The target was a DUF4397 domain-containing protein from the Terrabacteria group.

Target sequence: MIRKKKPNTMNMEQPEAVQTNRAYVRFVHLSPNAPSVDITLPNGPALFSDVTFEETTEYIEVRPATYTLQVRPARNTNQVVLSVPNVTLEPGKVYTVYAVGLLNEDPALSALYLEDGV

Starting minibinder sequence: DEEERRRARRLSRSEKEEIKEKLEKIKRKLEILVAANGNNEYLKKQRKPLYKLLRFLERIIERLESA

Co-folded model of the target and the binder:
Amino acid sequence: MIRKKKPNTMNMEQPEAVQTNRAYVRFVHLSPNAPSVDITLPNGPALFSDVTFEETTEYIEVRPATYTLQVRPARNTNQVVLSVPNVTLEPGKVYTVYAVGLLNEDPALSALYLEDGV
Amino acid sequence: DEEERRRARRLSRSEKEEIKEKLEKIKRKLEILVAANGNNEYLKKQRKPLYKLLRFLERIIERLESA
């Protein structure tokens, strides 16, 4: 018969897959002149690594909280090209964070986040 | 400061044109989504952030044209 190693993944999908005590986030790189970037917490690991222009990451599961996200050139621990404070990710919700704009030019690199549907 | 300049990618004329075309395609898709907004309650809630993203794309396209 079938031995499914995958635990109850239907609880990880919309809406019942989205757990009420977790938040979900992905990142989209829309800055044409920026290099590949890592998205990190100030003192923590990269949440997303090596994201290139036009790339959309997979979703990750995080604790609901208000975060400061830092965008850094990939594998560069000494430079932050964008700091995004006050990113509030609520329990049971799914988000996409966009980095848009131009590095060192107008319109300047900025971040937006949107709650994803349903 | 020369090292700082090198960290931003220099875009050639052909790269700028290619990027403009890609951004215009994304912009058109978002415009269609926004135009359908009155028929979808989810899209109504996302209207303000979607317009902000569209405006950023427009400004980048304009910058690439003038540079």

All structures and binding effects described here were predicted from computer models of the interface, and none was measured.

The first design, carrying L53V, was predicted to underperform the parent sequence in binding the target. L53, on binder helix 3, had rested against Y98, V100 and L112 on the target's strands. With valine, the binder could not be placed reliably. The shorter, branched side chain probably filled this hydrophobic patch less well, and leucine was retained.

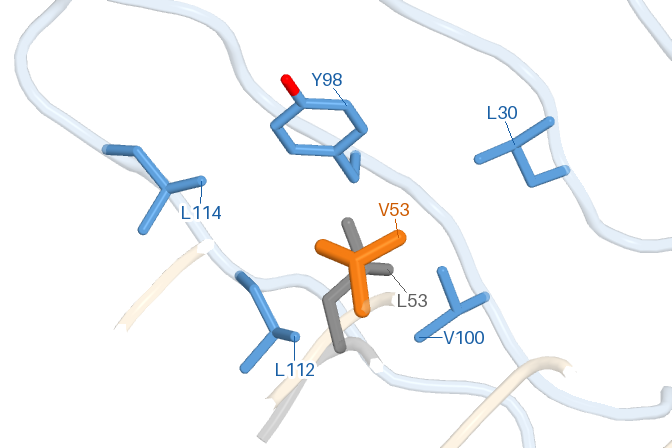
L53V near target Y98, V100 and L112, with the old side chain in gray, the new one in orange and target residues in blue. Each close-up shows one of several predicted models, with close polar atoms joined by dashes; the text goes by what most predictions agree on, which may be fewer bonds.

For the P49I design, binding was expected to be stronger than the parent's. Both residues touched target L114 from helix 3, but isoleucine may have offered more nonpolar surface and a more regular helical backbone. The gain came despite binder Y42 losing its hydrogen bond to the target E115 backbone, and Y42 and R9 losing some packing. P49I was carried forward.

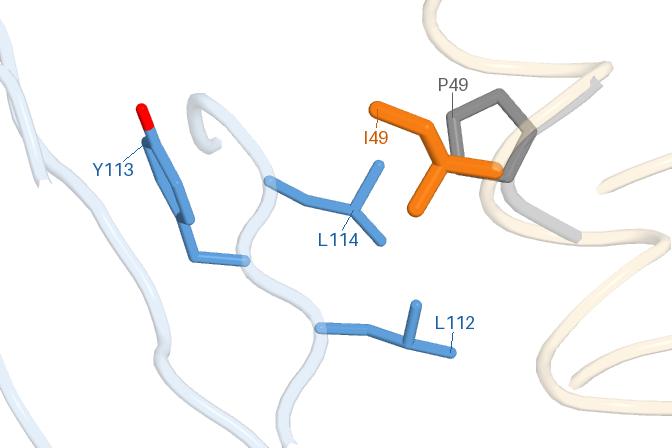
P49I beside target L112, Y113 and L114.

The predicted outcome of Q46R with I49Y was a greatly destabilized complex. Both original residues had lain against target L114, and Q46 had also hydrogen-bonded to the target E115 backbone. No dependable binding arrangement emerged. Two larger side chains may have crowded this strand, although their effects could not be separated. Neither was kept.

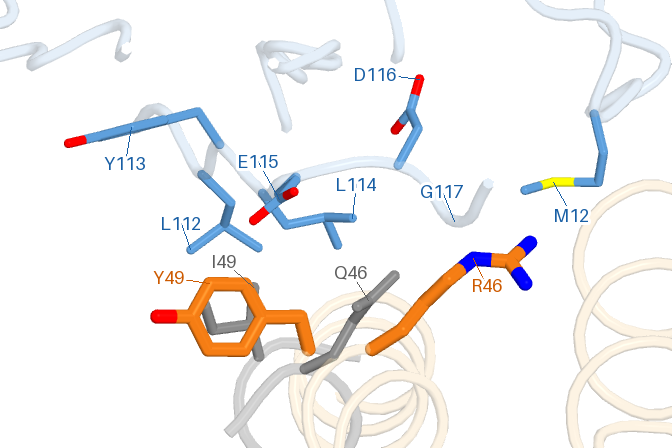
Q46R and I49Y along target residues L112 to G117.

With L11S installed, the design was modelled as a far inferior binder. L11, in the loop before binder helix 2, had leaned on target N33, and the serine design had no well-defined position on the target. A small polar residue plausibly removed packing that steadied this loop. Leucine stayed.

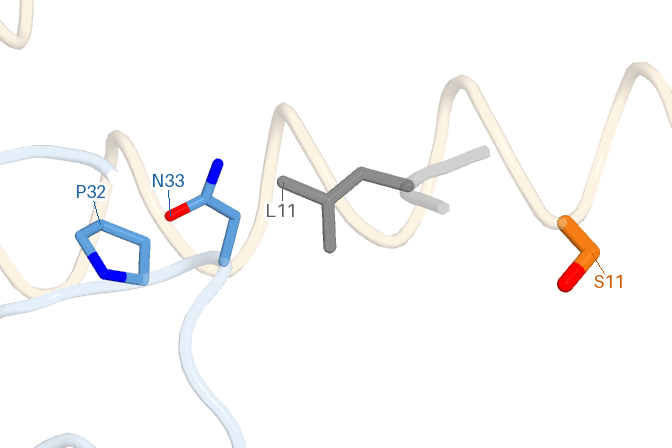
L11S near target P32 and N33, with the variant laid onto the parent's pose.

Following I19L, the complex was computed to be much less stable. I19, on helix 2, had fitted against target P32 and F53, whereas the leucine design's placement was uncertain. Since the two residues are equal in size and similarly hydrophobic, the position of the branch seemed to matter. The mutation was dropped.

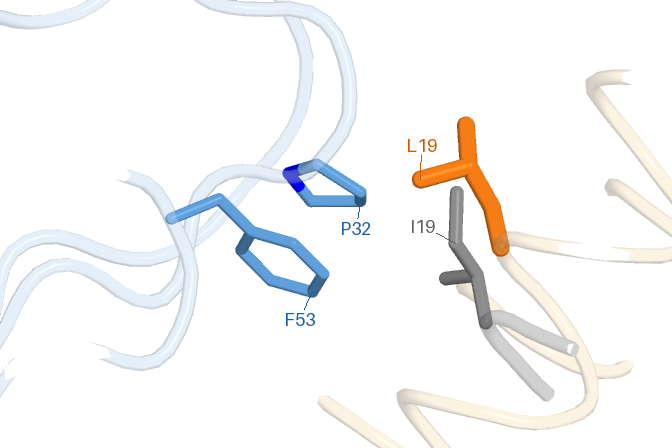
I19L next to target P32 and F53.

The Q46K mutation seemed to hurt predicted binding. It replaced the glutamine that touched target L114 and hydrogen-bonded to the E115 backbone, and the model no longer settled on a trustworthy complex. Acidic target residues lay nearby, but a positive charge was apparently no substitute for the neutral amide. Q46 was retained.

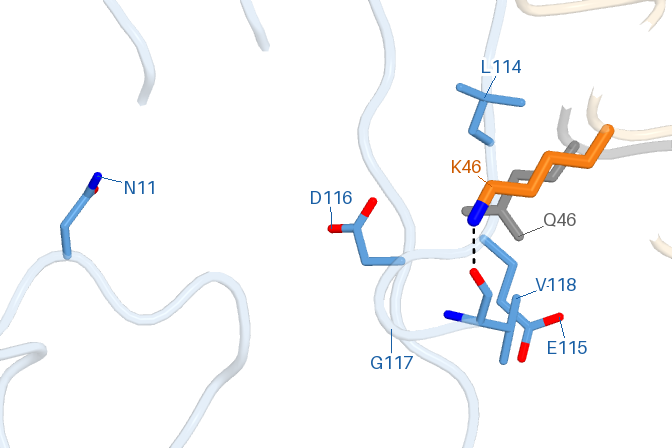
Q46K near target L114, E115, D116 and V118.

The design carrying R9P was predicted to bind far less well than the parent. Binder R9 had lain against target N33, with a hydrogen bond joining their backbones. The proline design could not be positioned with confidence. Proline removes the long side chain, lacks a backbone NH and restricts loop shape, any of which could have disrupted this pairing. It was discarded.

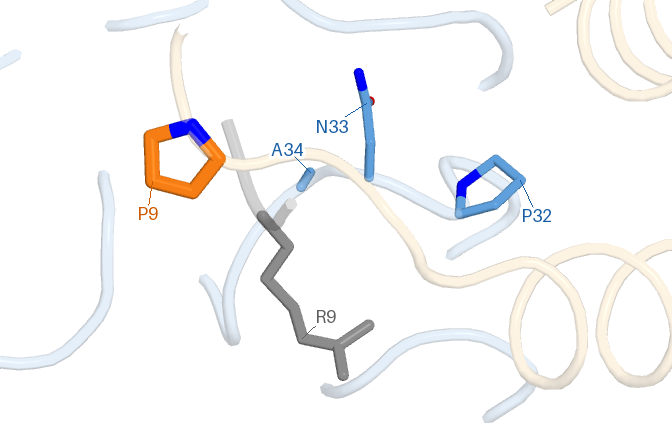
R9P near target P32, N33 and A34, with the variant laid onto the parent's pose.

For the L30F design, stronger binding was expected than for the parent. Binder L30, on helix 2, had touched only target M10, while phenylalanine also reached target Y98, plausibly adding favorable aromatic packing. Elsewhere, binder I26, L43 and Q46 gained contact with target L30, V118 and E115, respectively, and binder L11 left target N33. This design became the parent.

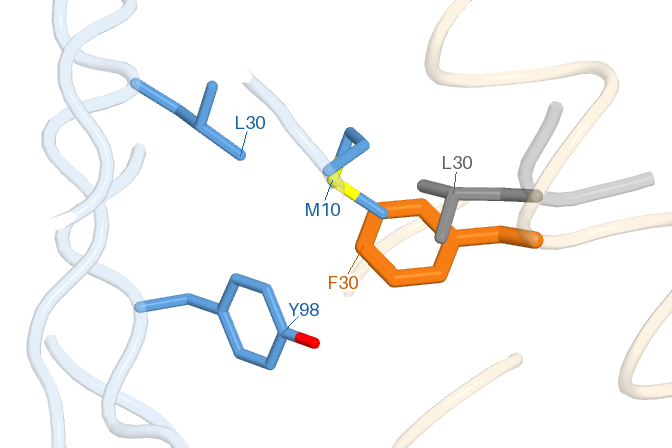
Binder mutation L30F with target M10, L30 and Y98.

Together, K22R and F56I were predicted to stabilize the complex. On helix 2, R22 preserved the lysine's salt bridge to target E54. On helix 3, I56 kept the phenylalanine's contacts with target V100 and P107 but gave up G101 and S110. Binder L57 now reached target V100, suggesting that the smaller neighbor let the helix settle differently, while binder K29 and F30 left target M10 and L53 left target L114. Neither mutation could be credited alone, and both were carried forward.

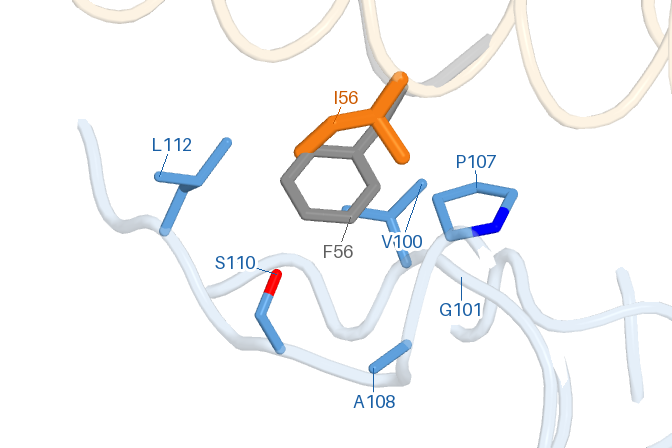
F56I among target V100, G101, P107 and S110.

With R5L and R22H installed, the design was modelled as a roughly equivalent binder. Position 5, on helix 1, went from grazing target P73 to grazing Q79. H22 still lay against target E54, with a hydrogen bond in place of the salt bridge, so a polar partner there may have sufficed without a full charge. The parent was unchanged.

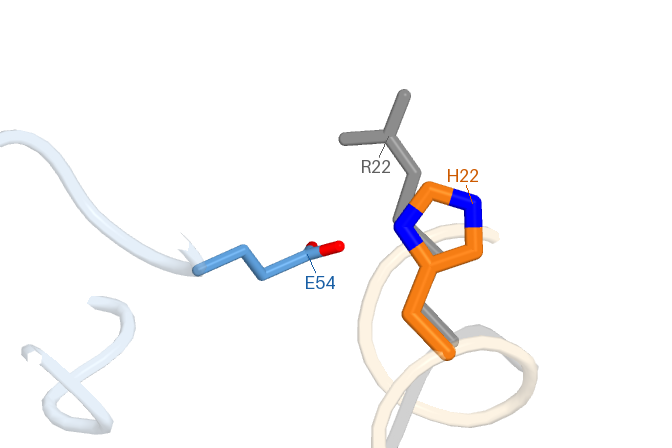
R22H beside target E54.

Following R9S and R22E, the complex was computed to be far less stable. R9 had hydrogen-bonded to the backbones of target P32 and N33, whereas S9 made no lasting contact. E22 found a salt bridge with target K5 but placed a negative charge beside target E54. The binder shifted, bringing its K29 and F30 back against target M10. Both the lost loop anchor and charge repulsion could have contributed, and the pair was rejected.

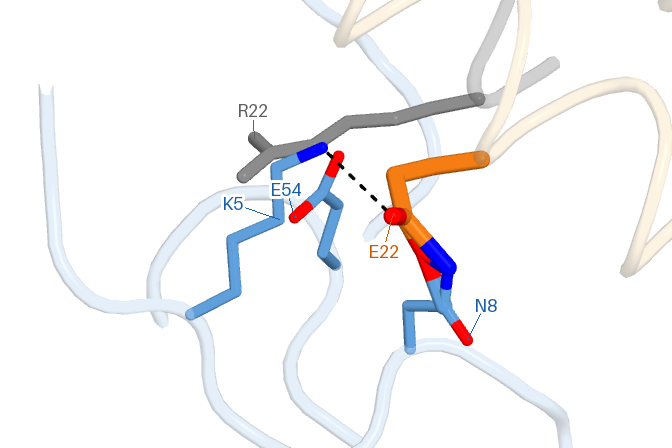
R22E with target K5, N8 and E54.

The L53Q mutation seemed to hurt predicted binding severely. L53 had been nestled against target Y98 and L112, and with glutamine no reliable complex was obtained. Burying a polar amide against this largely nonpolar surface was probably costly. Leucine again stayed.

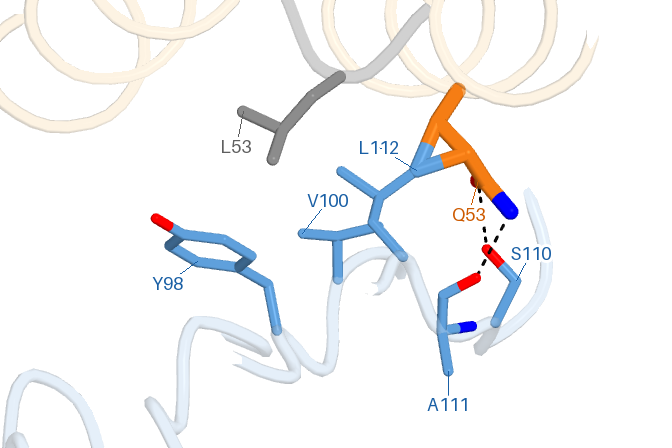
L53Q near target Y98, V100 and L112.

The design carrying R9A was predicted to underperform the parent. Alanine kept neither the hydrogen bonds to the target P32 and N33 backbones nor the packing on N33, and binder Q46 also lost touch with target V118. Since alanine has an ordinary backbone, the arginine side chain itself appeared to help hold the loop in place. R9 was retained.

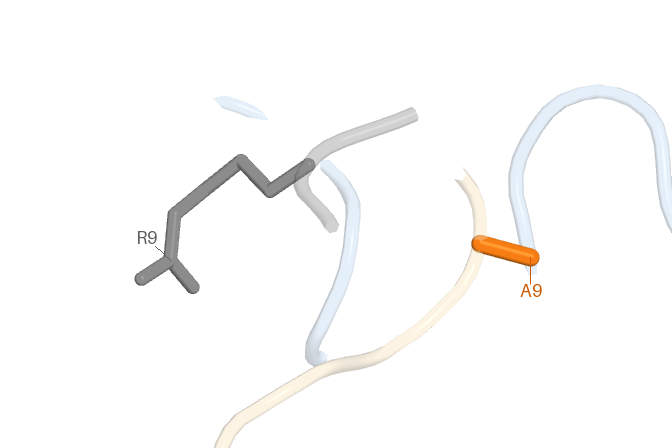
R9A, with the parent laid onto the new pose and no target residue close enough to be drawn.

For the Q46V design, binding was expected to be much weaker than the parent's. Glutamine had contacted target L114, E115 and V118 and hydrogen-bonded to the E115 backbone. Valine only brushed L114 and E115, and its side chain cannot hydrogen-bond. Alongside Q46K, this suggested a need for both glutamine's reach and its amide. The mutation was dropped.

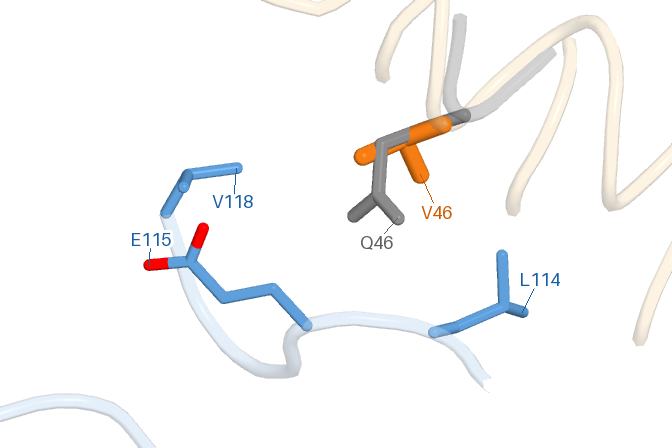
Q46V near target L114, E115 and V118.

The predicted outcome of L33R with K52R was a stabilized complex. L33, on helix 2, had made no persistent target contact, but arginine reached the target E115 backbone and hydrogen-bonded to it. On helix 3, R52 lay against target L112 as lysine had. Binder R9 regained contact with target A34, while Q46 lost target V118. The new hydrogen bond was a plausible source of the gain, though it was not tested alone. Both mutations entered the parent sequence.

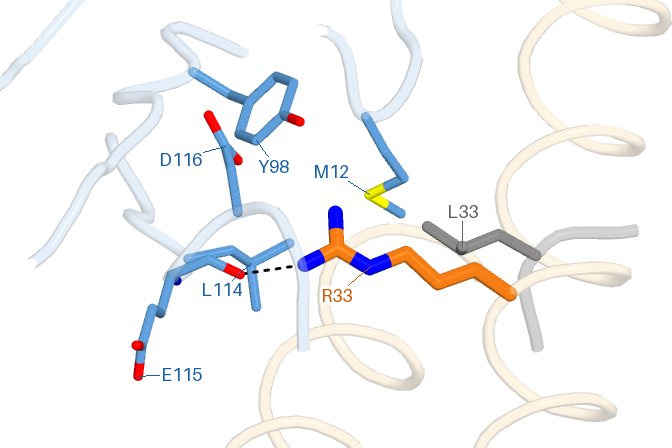
L33R near target Y98, L114, E115 and D116.

With R7S installed, the design was modelled as an about equally good binder. R7, in the loop after helix 1, had only skimmed target N33, P35 and L103, and serine still skimmed the latter two. This peripheral side chain appeared to contribute little, and the parent was kept.

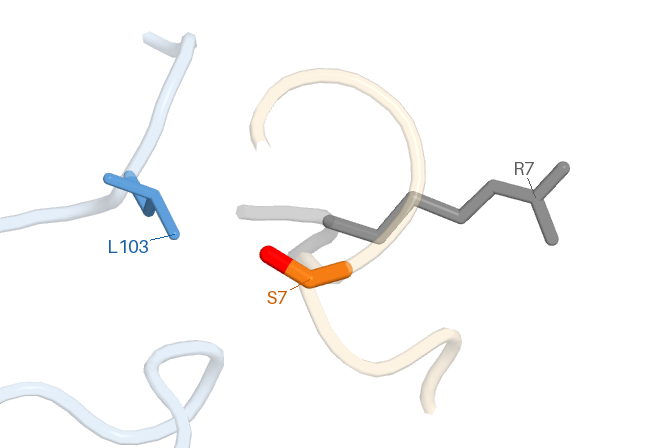
R7S near target L103.

Following R33L and R52N, the complex was computed to be less stable. Restoring leucine at binder position 33 removed the hydrogen bond to the target E115 backbone, and the short N52 hardly reached target L112. Long side chains seemed useful at these positions, but the loss could not be assigned to either one. Both arginines stayed.

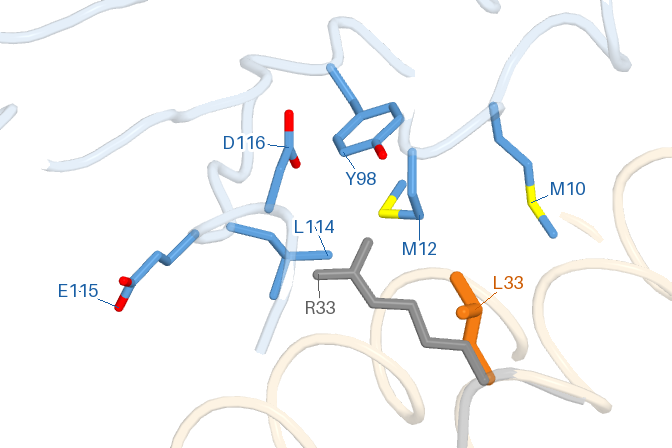
R33L near target Y98, L114, E115 and D116.

The D1S and R5G mutations together seemed to hurt predicted binding greatly. Neither position held a steady target contact before or after, so direct contacts did not explain the result. The binder shifted, however, and its R9 lost packing against target N33 and A34. Glycine may have loosened helix 1 and the following loop, although D1S could also have contributed. Neither was kept.

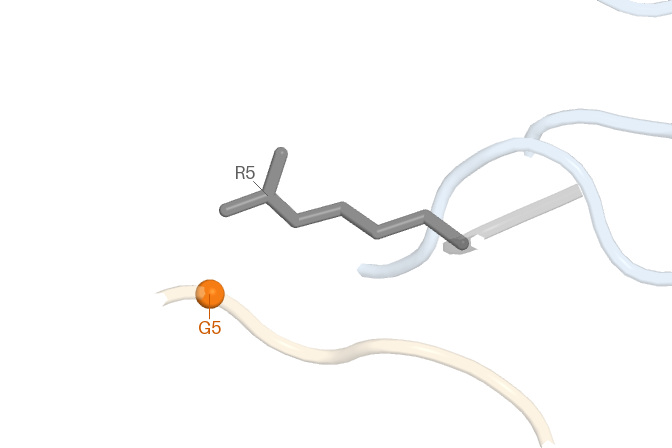
R5G, with the parent laid onto the new pose and no target residue close enough to be drawn.

A design carrying L53V, now on the updated parent, was predicted to bind far less well than that parent. Valine still touched target Y98 and L112 but no longer reached V100. Binder R9 lost its hydrogen bonds to target P32 and N33 and its packing on N33, and binder R33 came near the like-charged target R26. Shortening this central side chain apparently disturbed distant parts of the interface too. L53 was retained.

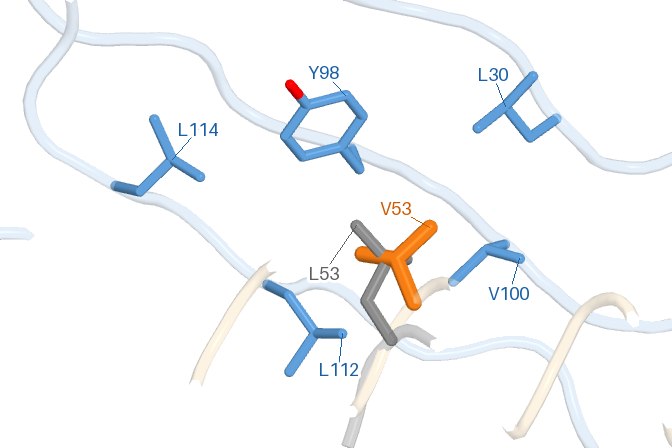
L53V on the updated parent, near target Y98, V100 and L112.

The best design overall was the one produced by L33R and K52R, which also carried P49I, L30F, K22R and F56I. It was predicted to bind far better than the starting sequence, through a confidently modelled interface.

Final sequence: DEEERRRARRLSRSEKEEIKERLEKIKRKFEIRVAANGNNEYLKKQRKILYRLLRILERIIERLESA

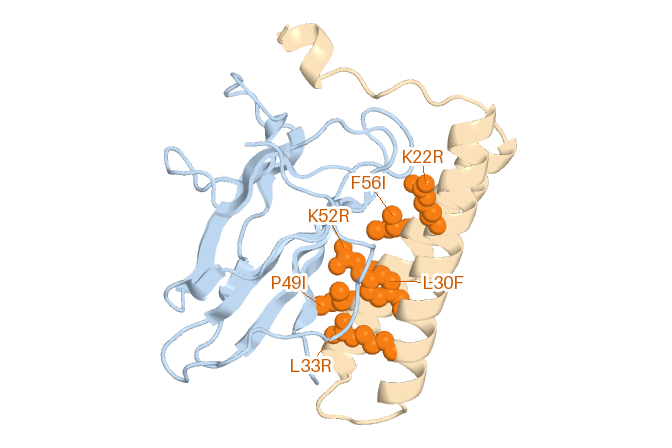
The whole final complex, with the target in pale blue, the binder in pale orange and side chains that differ from the start as orange spheres.

Overall, the predictions favored a well-fitted hydrophobic face against target Y98, V100, L112 and L114. On the binder, this meant leucine at 53, isoleucine at 49 and phenylalanine at 30, supported by L50, I56 and L57. Binder I19 and L23 covered target F53, while L11, I19 and I60 met target P32. Shape appeared to count as much as hydrophobicity, since even I19L and L53V were unfavorable.

Around that face, the predictions favored long polar side chains: binder R9 at the target P32 to A34 loop, Q46 and R33 at the target E115 backbone, and a positive or hydrogen-bonding residue at 22 opposite target E54. Binder R52 lay along target L112, and R63 formed a salt bridge with target E105. R22, R33, I56 and R52 had each been introduced in a pair, so their individual benefits remained uncertain.

The predictions argued against shorter or polar residues at binder position 53, serine at 11, and the tested replacements of R9 and Q46. On the weaker evidence of paired mutations, they also discouraged an acid at 22, tyrosine at 49, a short residue at 52 and glycine in helix 1.